# Building a Binder Around an Arginine-Rich Groove: A Worked Example

The most distinctive residue of this site is an arginine that stands beside a glutamate on the target's surface, so that a binder meets both charges almost at once. Other arginines lie nearby, and between them runs a groove of leucine, methionine, valine and phenylalanine. The target is a bacterial transcriptional regulator of the TetR family, and the binder is a small protein of three helices.

Target sequence: MNSTTVPEPTSPTRRRGRPARPEAEVRHAVLQATLELLLAQGYEATTIEAVAAHAGVAKKTVYRHASNREELVGLAVREWTDGFAPQLQRDARNAQEVVPLLQDILHAVCAQALSAQAVQVFRLLATDFPGKDALLQAYLDNGIERGRALLADWLARQQQRGLLREGDPVRMARLLLAMAVAEPLRERVIGVVAEDAPVDVHLRDCVAFLAPVLQAP

Starting binder sequence: HFDFRFRSDDDDDDGDGGLTVTQLYALAFAYFVRRGSDGSSSSDDDDDDDRLERLVDRLDFADNDPSASDDDVREAKDALQRALRSLE

Folding the sequences together gives this model.
């Protein structure tokens, strides 16, 4: 009696197709390849063919996600806003939780919007190149405007629960994101603040200035 | 460790007139929240609200526009600061 052993083989029996990558993983790889090429080689070099080659997928796989590179960039930017969207589904349980929750939300937004990749995309969009307007529009739609809408919805929900002062939640969201996110992003882009500088003190200060105004009467 | 508030408008701070960008947005936020809570307006109040909204939009647009120059942003900050001071 023996072991014969068996190691299983080895052999060349080819597995029936390689295991398919999960579609979400493939999509993420395509979108990251898009941003990597855009930042390393510029707009002209970022073709669907180049994205497919960089991501290691067929061109038809890229076309399953987007018709053109502007849509690819928009989807990649949308991954950033998807990264913080779950925080904006949370609701405060009482008035004491609203300000700490807002601070958590703004920290989650900054983690995405002030990433090294996000700073570099903003810096690229500051340059002049053919196709910039369509690319900028995709960035605004999927990043800035989507982020504003998510925060405006969150503010409106807390107001409806009686936990925040009434007011125009769209205007409130714009002003909150301008001071907490857009200003620090610009400071990093133009170099007056290090790209990896922490934001904890800044966000605490933003929330501290606004707490008296935010609290329901 | 630096306070980000001091980095936005340091060059023209005169002690009671120099506001950081954070302070500018917070004051505009407070103004619009209080005006919305009042629920009333006169034609003068409507003009001030419209002017402040345009100035806030100008600054917000410049901060979010990658192609805006540093001078464009500074000018937008200065205009908003002047308008907010005139309402006090």
């Amino acid at each position: 009696m023996n072991s014969t052993t068996v190691p299983e083989p080895t052999s060349p029996t080819r597995r029936r197709g390689r295991p398919a990558r999960p579609e979400a993983e493939v999509r993420h790889a395509v979108l990251q390849a898009t941003l990597e090429l855009l930042l390393a080689q510029g707009y002209e070099a970022t073709t669907i063919e180049a994205v497919a080659a960089h991501a290691g997928v067929a061109k038809k796989t890229v076309y399953r996600h987007a018709s053109n590179r502007e849509e690819l960039v928009g989807l990649a930017v949308r991954e950033w806003t998807d990264g913080f969207a779950p925080q904006l589904q949370r609701d405060a349980r009482n008035a004491q939780e609203v300000v700490p929750l807002l601070q958590d939300i703004l920290h989650a937004v900054c983690a995405q919007a002030l990433s090294a990749q996000a700073v570099q995309v903003f810096r690229l969009l500051a340059t002049d190149f053919p196709g910039k307007d369509a690319l900028l529009q995709a960035y605004l739609d999927n990043g800035i405007e989507r982020g504003r809408a998510l925060l405006a919805d969150w503010l409106a929900r807390q107001q409806q629960r009686g936990l925040l002062r009434e007011g125009d939640p769209v205007r409130m969201a714009r002003l909150l994101l301008a001071m907490a996110v857009a200003e620090p992003l610009r400071e990093r882009v133009i170099g007056v603040v290090a790209e990896d500088a922490p934001v904890d003190v800044h966000l605490r200060d933003c929330v501290a200035f606004l707490a008296p105004v935010l609290q329901a009467p | 460790h630096f306070d980000f508030r001091f980095r936005s408008d340091d060059d023209d701070d005169d002690g009671d007139g120099g506001l950081t960008v954070t302070q500018l947005y917070a004051l505009a936020f407070a103004y619009f929240v209080r005006r919305g809570s009042d629920g009333s307006s006169s034609s003068d109040d409507d003009d001030d609200d419209d002017r402040l909204e345009r100035l806030v939009d100008r600054l917000d647009f410049a901060d979010n526009d990658p192609s805006a120059s540093d001078d464009d942003v500074r000018e937008a900050k200065d205009a908003l600061q002047r308008a907010l001071r005139s309402l006090e």

The arginine is target Arg186 and its neighbor is Glu183. In the starting design, binder helix 1 laid Tyr25 and Phe29 into the greasy groove, helix 2 offered acids to Arg171, Arg174, Arg148 and Arg186, and the loop after it set Pro66 among Phe122, Leu125, Ala126 and Leu136. Every structure and every verdict below was computed, not measured, and whether any of these designs really binds is unknown.

## 1. Isoleucine in place of Ser67

Binder Ser67, in the loop before helix 3, lightly touched target Leu125, Ala126 and Lys132. With this replacement the candidate was a poorer predicted binder, and the starting design stayed the running best. Ile67 rested against Ala126. A bulky, nonpolar side chain probably suits this spot less well than small, polar serine.

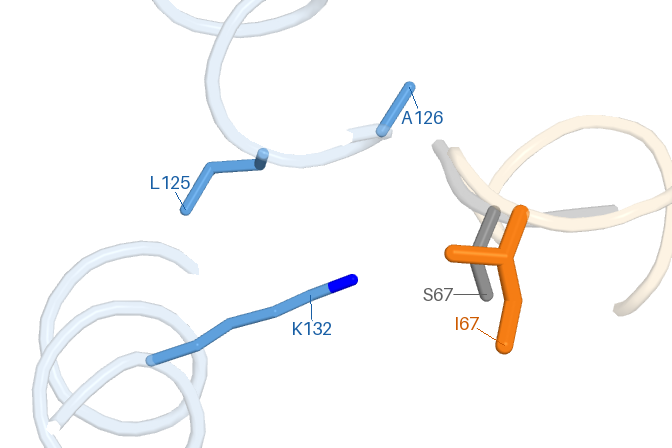
Isoleucine (orange) in place of binder Ser67 (gray), with target Leu125, Ala126 and Lys132 in blue. Each close-up shows one of several predicted models, with close polar atoms joined by dashes; some don't hold up in repeat predictions, and the text doesn't count them.

## 2. Methionine in place of Arg7, glutamate in place of Val73

Arg7, in the leading loop, had no lasting target contact; Val73, on helix 3, lay against target Arg186. The pair was predicted to be deleterious and was not kept. Met7 still touched nothing. Glu73 remained against Arg186 but brought a negative charge near Glu183, a plausible cost, though the two replacements were not separated.

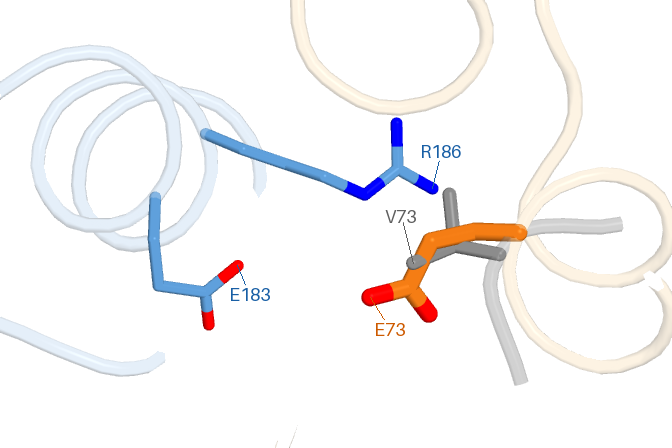
Glutamate in place of binder Val73, near target Glu183 and Arg186.

## 3. Lysine in place of Phe4

Phe4 sat in the leading loop, clear of the target. This replacement was predicted to be neutral, and the running best was unchanged. Lys4 made no lasting contact either, which probably explains why such a large change in chemistry counted for so little.

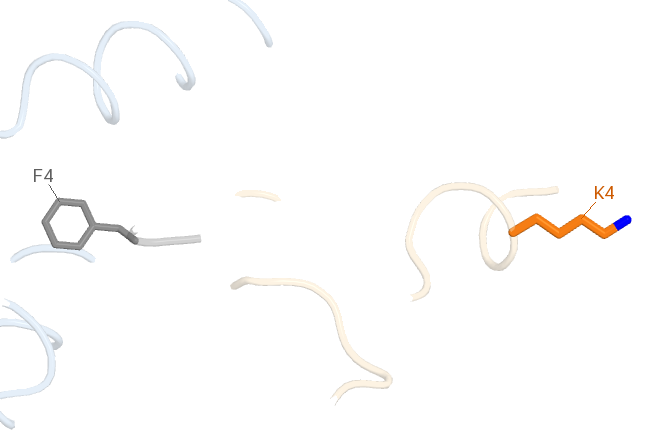
Lysine in place of binder Phe4, with the old binder laid onto the new pose and no target residue close enough to be drawn.

## 4. Glycine in place of Asn64, alanine in place of Pro66

Asn64, on helix 2, lay against target Ile144, while Pro66, in the following loop, nestled among Phe122, Leu125, Ala126 and Leu136. The candidate was a poorer predicted binder and was set aside. Gly64 lost its contact, Ala66 kept only Ala126, and the binder shifted in its modelled position. Smaller side chains probably left this nonpolar patch less well filled, but the pair shares the blame.

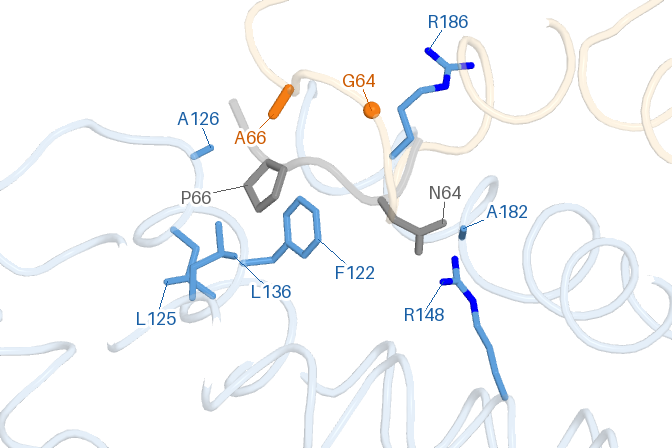
Alanine in place of binder Pro66 and glycine in place of Asn64, with target Phe122, Leu125, Ala126, Leu136, Arg148, Ala182 and Arg186.

## 5. Tyrosine in place of Gly36

Gly36, near the end of helix 1, had no lasting contact with the target. Its replacement made a better predicted binder, which became the running best. Tyr36 lay against target Glu166 and Gly167. The likely gain is new contact surface from a large aromatic ring where glycine had no side chain to offer.

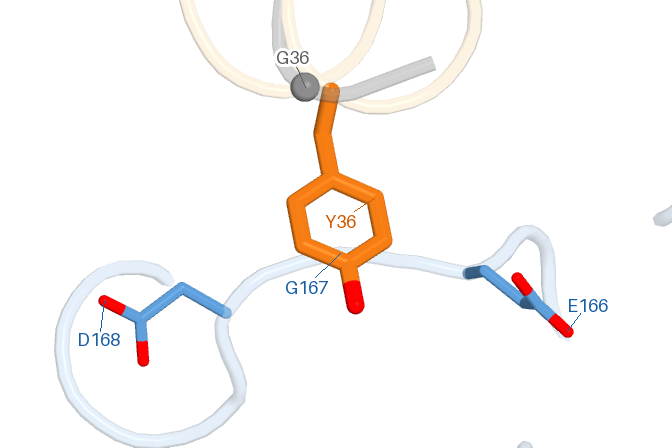
Tyrosine in place of binder Gly36, beside target Glu166, Gly167 and Asp168.

## 6. Alanine in place of Ser37

Ser37, next to the new tyrosine on helix 1, only grazed target Arg165 and Glu166. Replacing it was predicted to be neutral, so serine was retained. Ala37 still grazed Arg165. Two small side chains at the edge of the interface probably differ too little to matter.

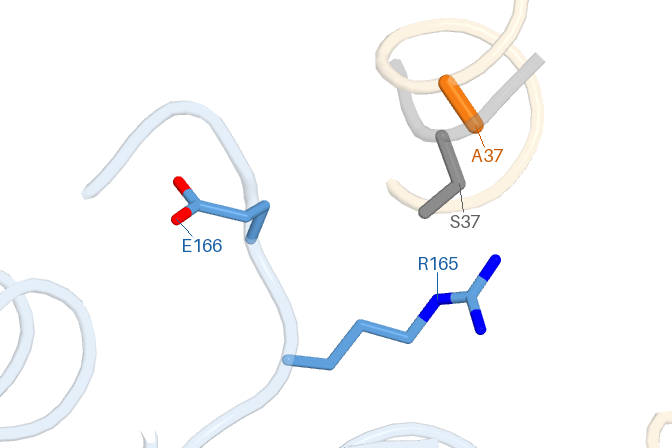
Alanine in place of binder Ser37, near target Arg165 and Glu166.

## 7. Aspartate in place of Ser67

Back in the loop before helix 3, Ser67 again made its light contacts with target Leu125, Ala126 and Lys132. The candidate was a poorer predicted binder, and the running best stood. Asp67 held none of those contacts. A charged side chain is probably unwelcome beside the nonpolar residues here, even with Lys132 in the neighborhood.

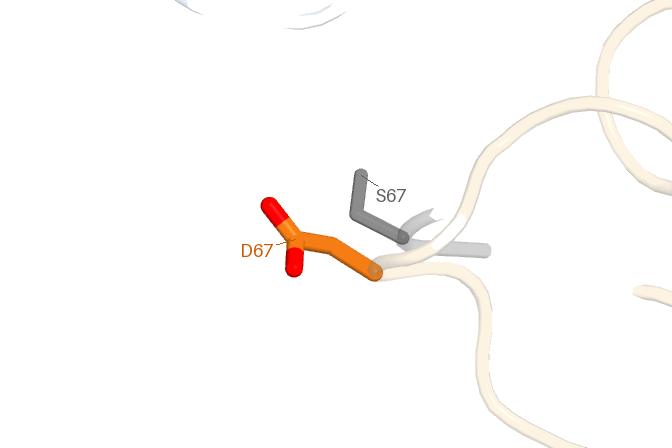
Aspartate in place of binder Ser67, with the old binder laid onto the new pose and no target residue close enough to be drawn.

## 8. Proline in place of Ala26, tryptophan in place of Phe29, glutamate in place of Asp63 and of Val73

Ala26 touched target Met179 and Phe209; Phe29 filled the groove lined by Met172, Leu175, Leu176, Met179, Leu210, Val213 and Leu214. Asp63 lay near Glu183, and Val73 grazed Arg186. Together the replacements were predicted to be strongly deleterious, and none was kept. The model no longer placed the binder reliably, so new contacts cannot be read. Proline commonly disrupts a helix, which may have contributed, but no single change can be blamed.

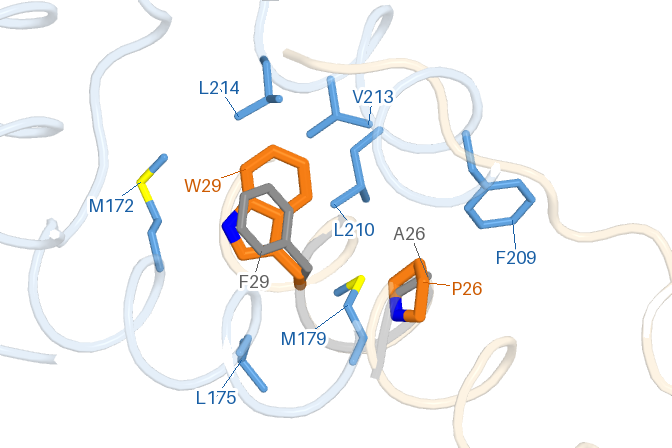
Tryptophan in place of binder Phe29 and proline in place of Ala26, laid onto the earlier pose with target Met172, Leu175, Met179, Phe209, Leu210, Val213 and Leu214.

## 9. Threonine in place of Ser42, glutamate in place of Asp49 and of Asp57, alanine in place of Asp70

Ser42, in a loop, and Asp49, on helix 2, had no lasting contacts. Asp57 formed a salt bridge with target Arg174, and Asp70, on helix 3, formed one with Arg186. The set gave a better predicted binder and became the running best. Glu49 gained a salt bridge with Arg171, while Glu57 lost its contact in this model and Ala70 only grazed Arg186. The new charge pairing may have helped, but the contributions remain mixed.

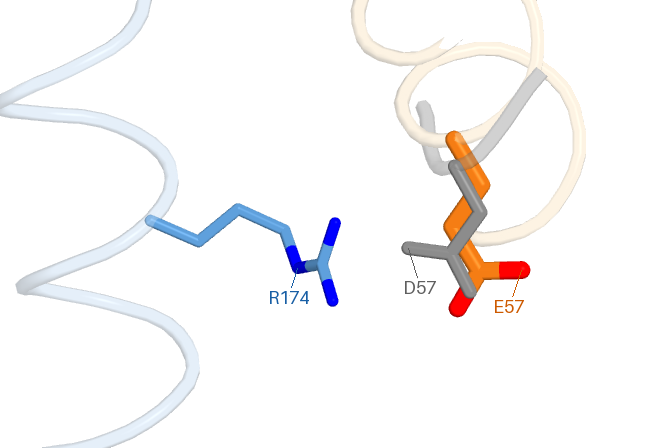
Glutamate in place of binder Asp57, near target Arg174.

## 10. Phenylalanine in place of Tyr25, isoleucine in place of Glu53

Tyr25, on helix 1, lay against target Leu175, Ala178 and Met179; Glu53, on helix 2, formed a salt bridge with Arg171. This candidate was a poorer predicted binder, so both original residues stayed. Phe25 touched the same three residues, whereas Ile53 met Arg171 without a charge. Losing that salt bridge is the likelier cost, though the pair was not split.

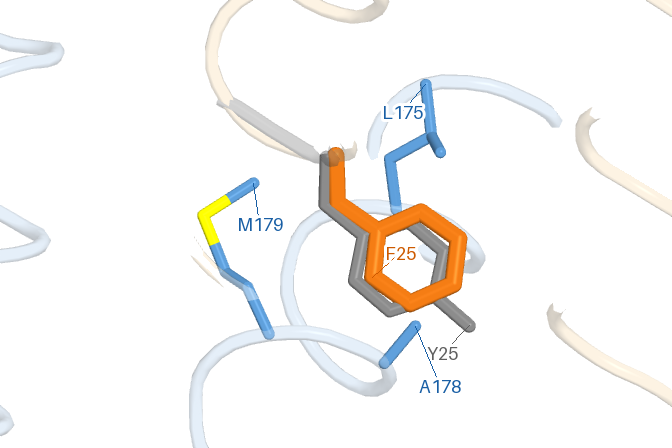
Phenylalanine in place of binder Tyr25, with target Leu175, Ala178 and Met179.

## 11. Valine in place of Leu27, glutamate in place of Asp60

Leu27, on helix 1, just reached target Phe209. Asp60, on helix 2, bridged Arg148 and Arg174. The two replacements were together predicted to be beneficial, and both were carried forward. Val27 touched Phe209 as lightly as before; Glu60 kept both salt bridges and also lay against Arg174. The longer acid may account for the gain, but valine's share is unknown.

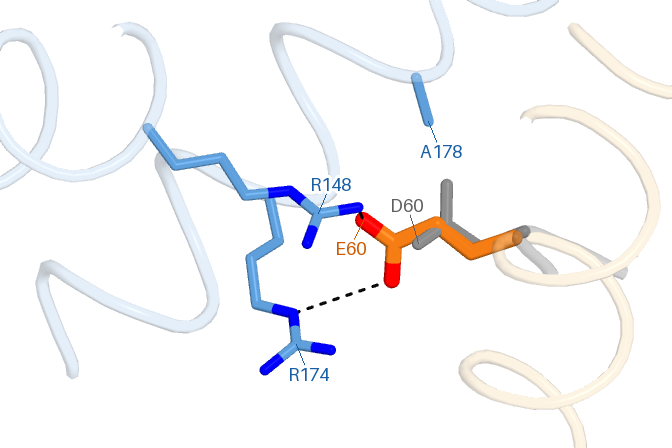
Glutamate in place of binder Asp60, with target Arg148, Arg174 and Ala178.

## 12. Arginine in place of Asp14

Asp14 belonged to the acidic leading loop and had no lasting target contact. Reversing its charge was predicted to be neutral, and the aspartate stayed in the running best. Arg14 found no partner on the target, which fits the absence of any clear effect.

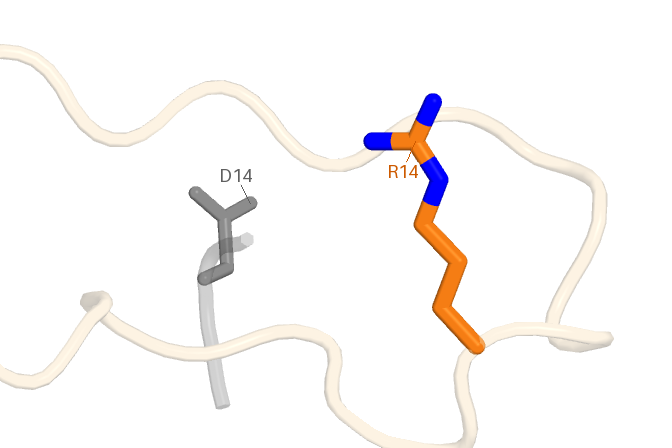
Arginine in place of binder Asp14, with the old binder laid onto the new pose and no target residue close enough to be drawn.

## 13. Tyrosine in place of Arg7, arginine in place of Asp14, serine in place of Ala28

Arg7 and Asp14 lay away from the target, and Ala28, on helix 1, only grazed Leu175. The trio made a better predicted binder and became the running best. Yet Tyr7 and Arg14 gained no lasting contact, and Ser28 grazed Leu175 just as alanine had. The contacts do not explain this improvement.

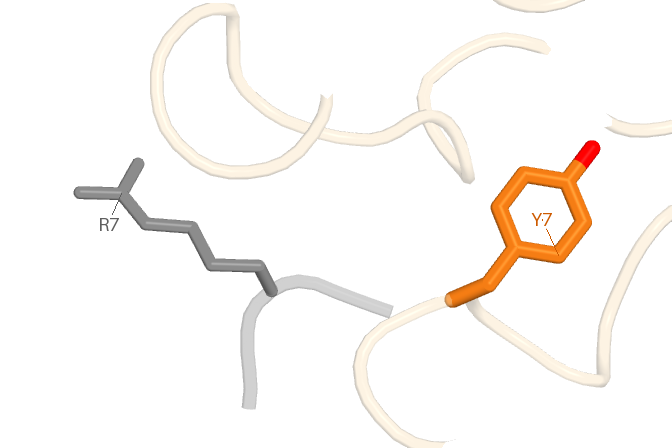
Tyrosine in place of binder Arg7, with the old binder laid onto the new pose and no target residue close enough to be drawn.

## 14. Arginine in place of Asp38, leucine in place of Asp65, glycine in place of Pro66

Asp38, on helix 1, had no lasting contact. Asp65 grazed target Phe122, Leu136 and Arg186, and Pro66 filled its patch of Phe122, Leu125, Ala126 and Leu136. The candidate was a far poorer predicted binder and was dropped. Its placement was too uncertain to show new contacts. Removing proline's nonpolar side chain may have hurt, but three changes were made at once.

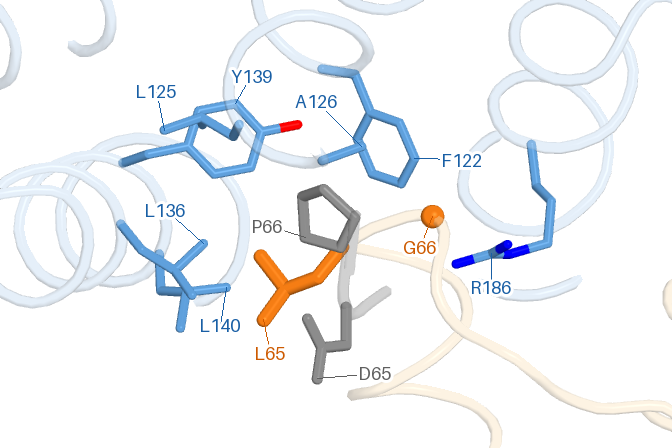
Glycine in place of binder Pro66 and leucine in place of Asp65, laid onto the earlier pose with target Phe122, Leu125, Ala126, Leu136, Tyr139, Leu140 and Arg186.

## 15. Serine in place of Tyr25, leucine in place of Ala26, methionine in place of Phe29, glutamate in place of Asn64

Tyr25 and Phe29 covered the greasy groove, Ala26 lay against target Phe209, and Asn64 against Ile144. Changing all four was predicted to be strongly deleterious, and the running best held. No dependable placement emerged. Losing two aromatic rings from a nonpolar groove is a likely contributor, though not an isolated one.

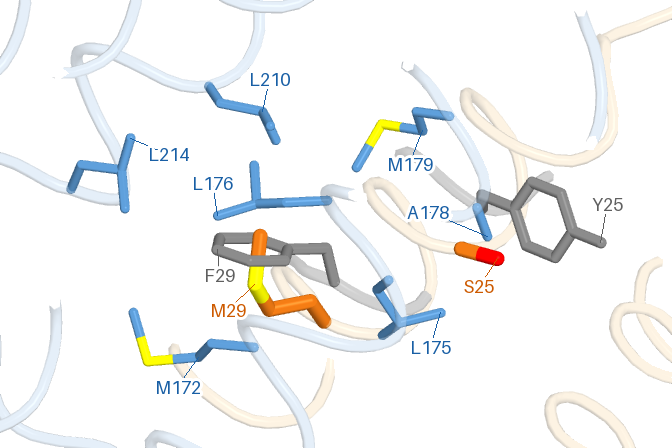
Methionine in place of binder Phe29 and serine in place of Tyr25, laid onto the earlier pose with target Met172, Leu175, Leu176, Ala178, Met179, Leu210 and Leu214.

## 16. Aspartate in place of Glu49 and of Glu60, glycine in place of Asn64, alanine in place of Pro66

Glu49 paired with target Arg171, and Glu60 with Arg148 and Arg174. Asn64 lay against Ile144, and Pro66 against its four nonpolar neighbors. This was a far poorer predicted binder, and nothing was carried forward. Asp49 lost its salt bridge, Asp60 kept only the one with Arg148, Gly64 merely grazed Phe122, and Ala66 held only Ala126. Shorter acids and smaller side chains probably weakened both regions together.

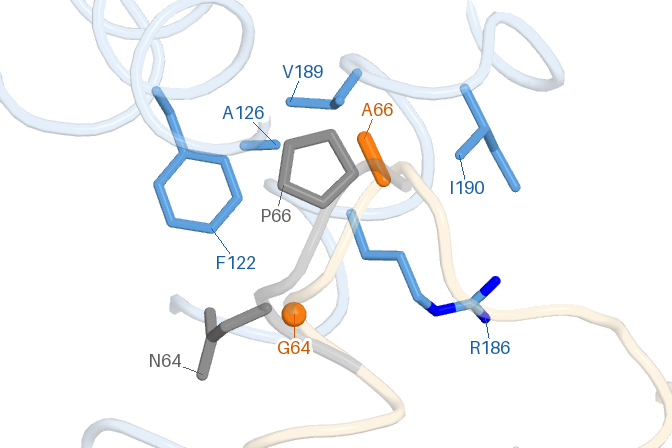
Alanine in place of binder Pro66 and glycine in place of Asn64, with the old binder laid onto the new pose and target Phe122, Ala126, Arg186, Val189 and Ile190.

## 17. Glycine in place of Pro66

Here Pro66, still in contact with target Phe122, Leu125, Ala126 and Leu136, was changed alone. The replacement was predicted to be strongly deleterious, and proline remained. The modelled placement was again unreliable. Glycine offers no side chain to cover the nonpolar patch and makes a loop more flexible; either could be the reason.

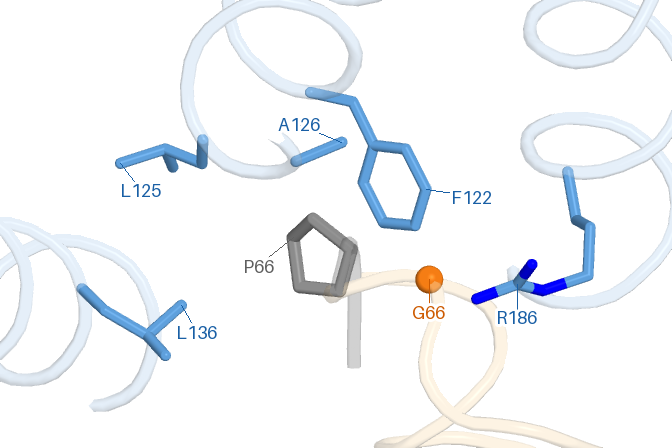
Glycine in place of binder Pro66, laid onto the earlier pose with target Phe122, Leu125, Ala126, Leu136 and Arg186.

## 18. Arginine in place of Tyr36, glutamine in place of Ser37 and of Glu53, glutamate in place of Asp63

Tyr36 lay against target Glu166 and Gly167, and Ser37 grazed Arg165 and Glu166. Glu53 formed a salt bridge with Arg171, and Asp63 formed one with Arg186 despite nearby Glu183. The set made a far poorer predicted binder, leaving the running best in place. Arg36 only grazed Gly167, Gln37 lay against Arg165, Gln53 kept a hydrogen bond to Arg171, and Glu63 touched Arg186 without a salt bridge. Weaker charge pairing is a likely factor, but the shares cannot be divided.

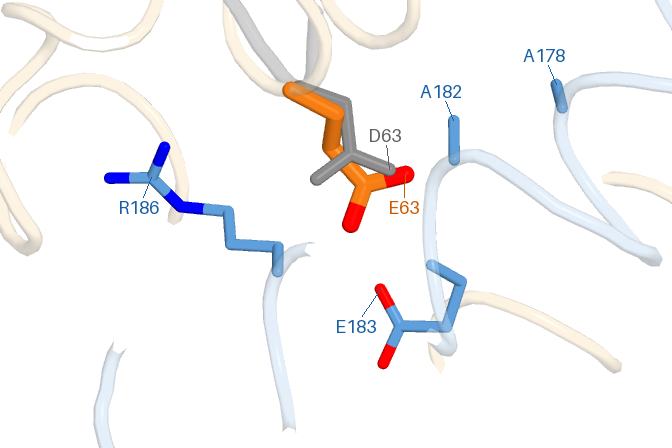
Glutamate in place of binder Asp63, with target Ala178, Ala182, Glu183 and Arg186.

## The best design and what the target wants

The overall best was the candidate from section 13, predicted to be a far better binder than the starting design.

Final binder sequence: HFDFRFYSDDDDDRGDGGLTVTQLYAVSFAYFVRRYSDGSSTSDDDDDEDRLERLVERLEFADNDPSASADDVREAKDALQRALRSLE

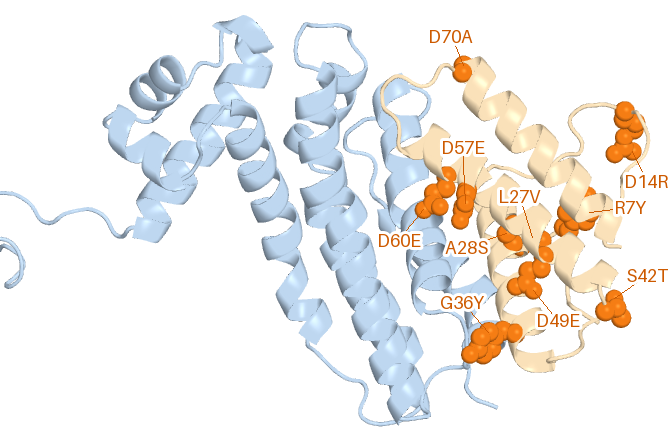
The whole final complex, target pale blue and binder pale orange, with side chains that differ from the start as orange spheres.

The predictions favor a binder that fills the groove and answers the arginines. On helix 1, aromatic residues at positions 25 and 29 cover target Leu175, Met179 and their neighbors; the sets that altered them all did worse, though neither position was tested alone. Tyrosine at 36 has firmer support, having helped by itself.

On helix 2, acids at 49, 53, 57, 60 and 63 face target Arg171, Arg174, Arg148 and Arg186. Glutamate looks preferable at 49 and 60, and aspartate at 63, but each of these hints comes from combined changes. Glutamate at 53 did better than isoleucine or glutamine, again in mixed sets.

Proline at 66 is the clearest requirement: glycine alone was strongly deleterious, and alanine fared badly alongside glycine at 64. Serine at 67 was preferred to both isoleucine and aspartate. What to avoid, more tentatively, is an acid at 73, close to target Glu183, and proline at 26, within helix 1. Positions 4 and 14, away from the target, tolerated single changes and are poor places to look for large gains.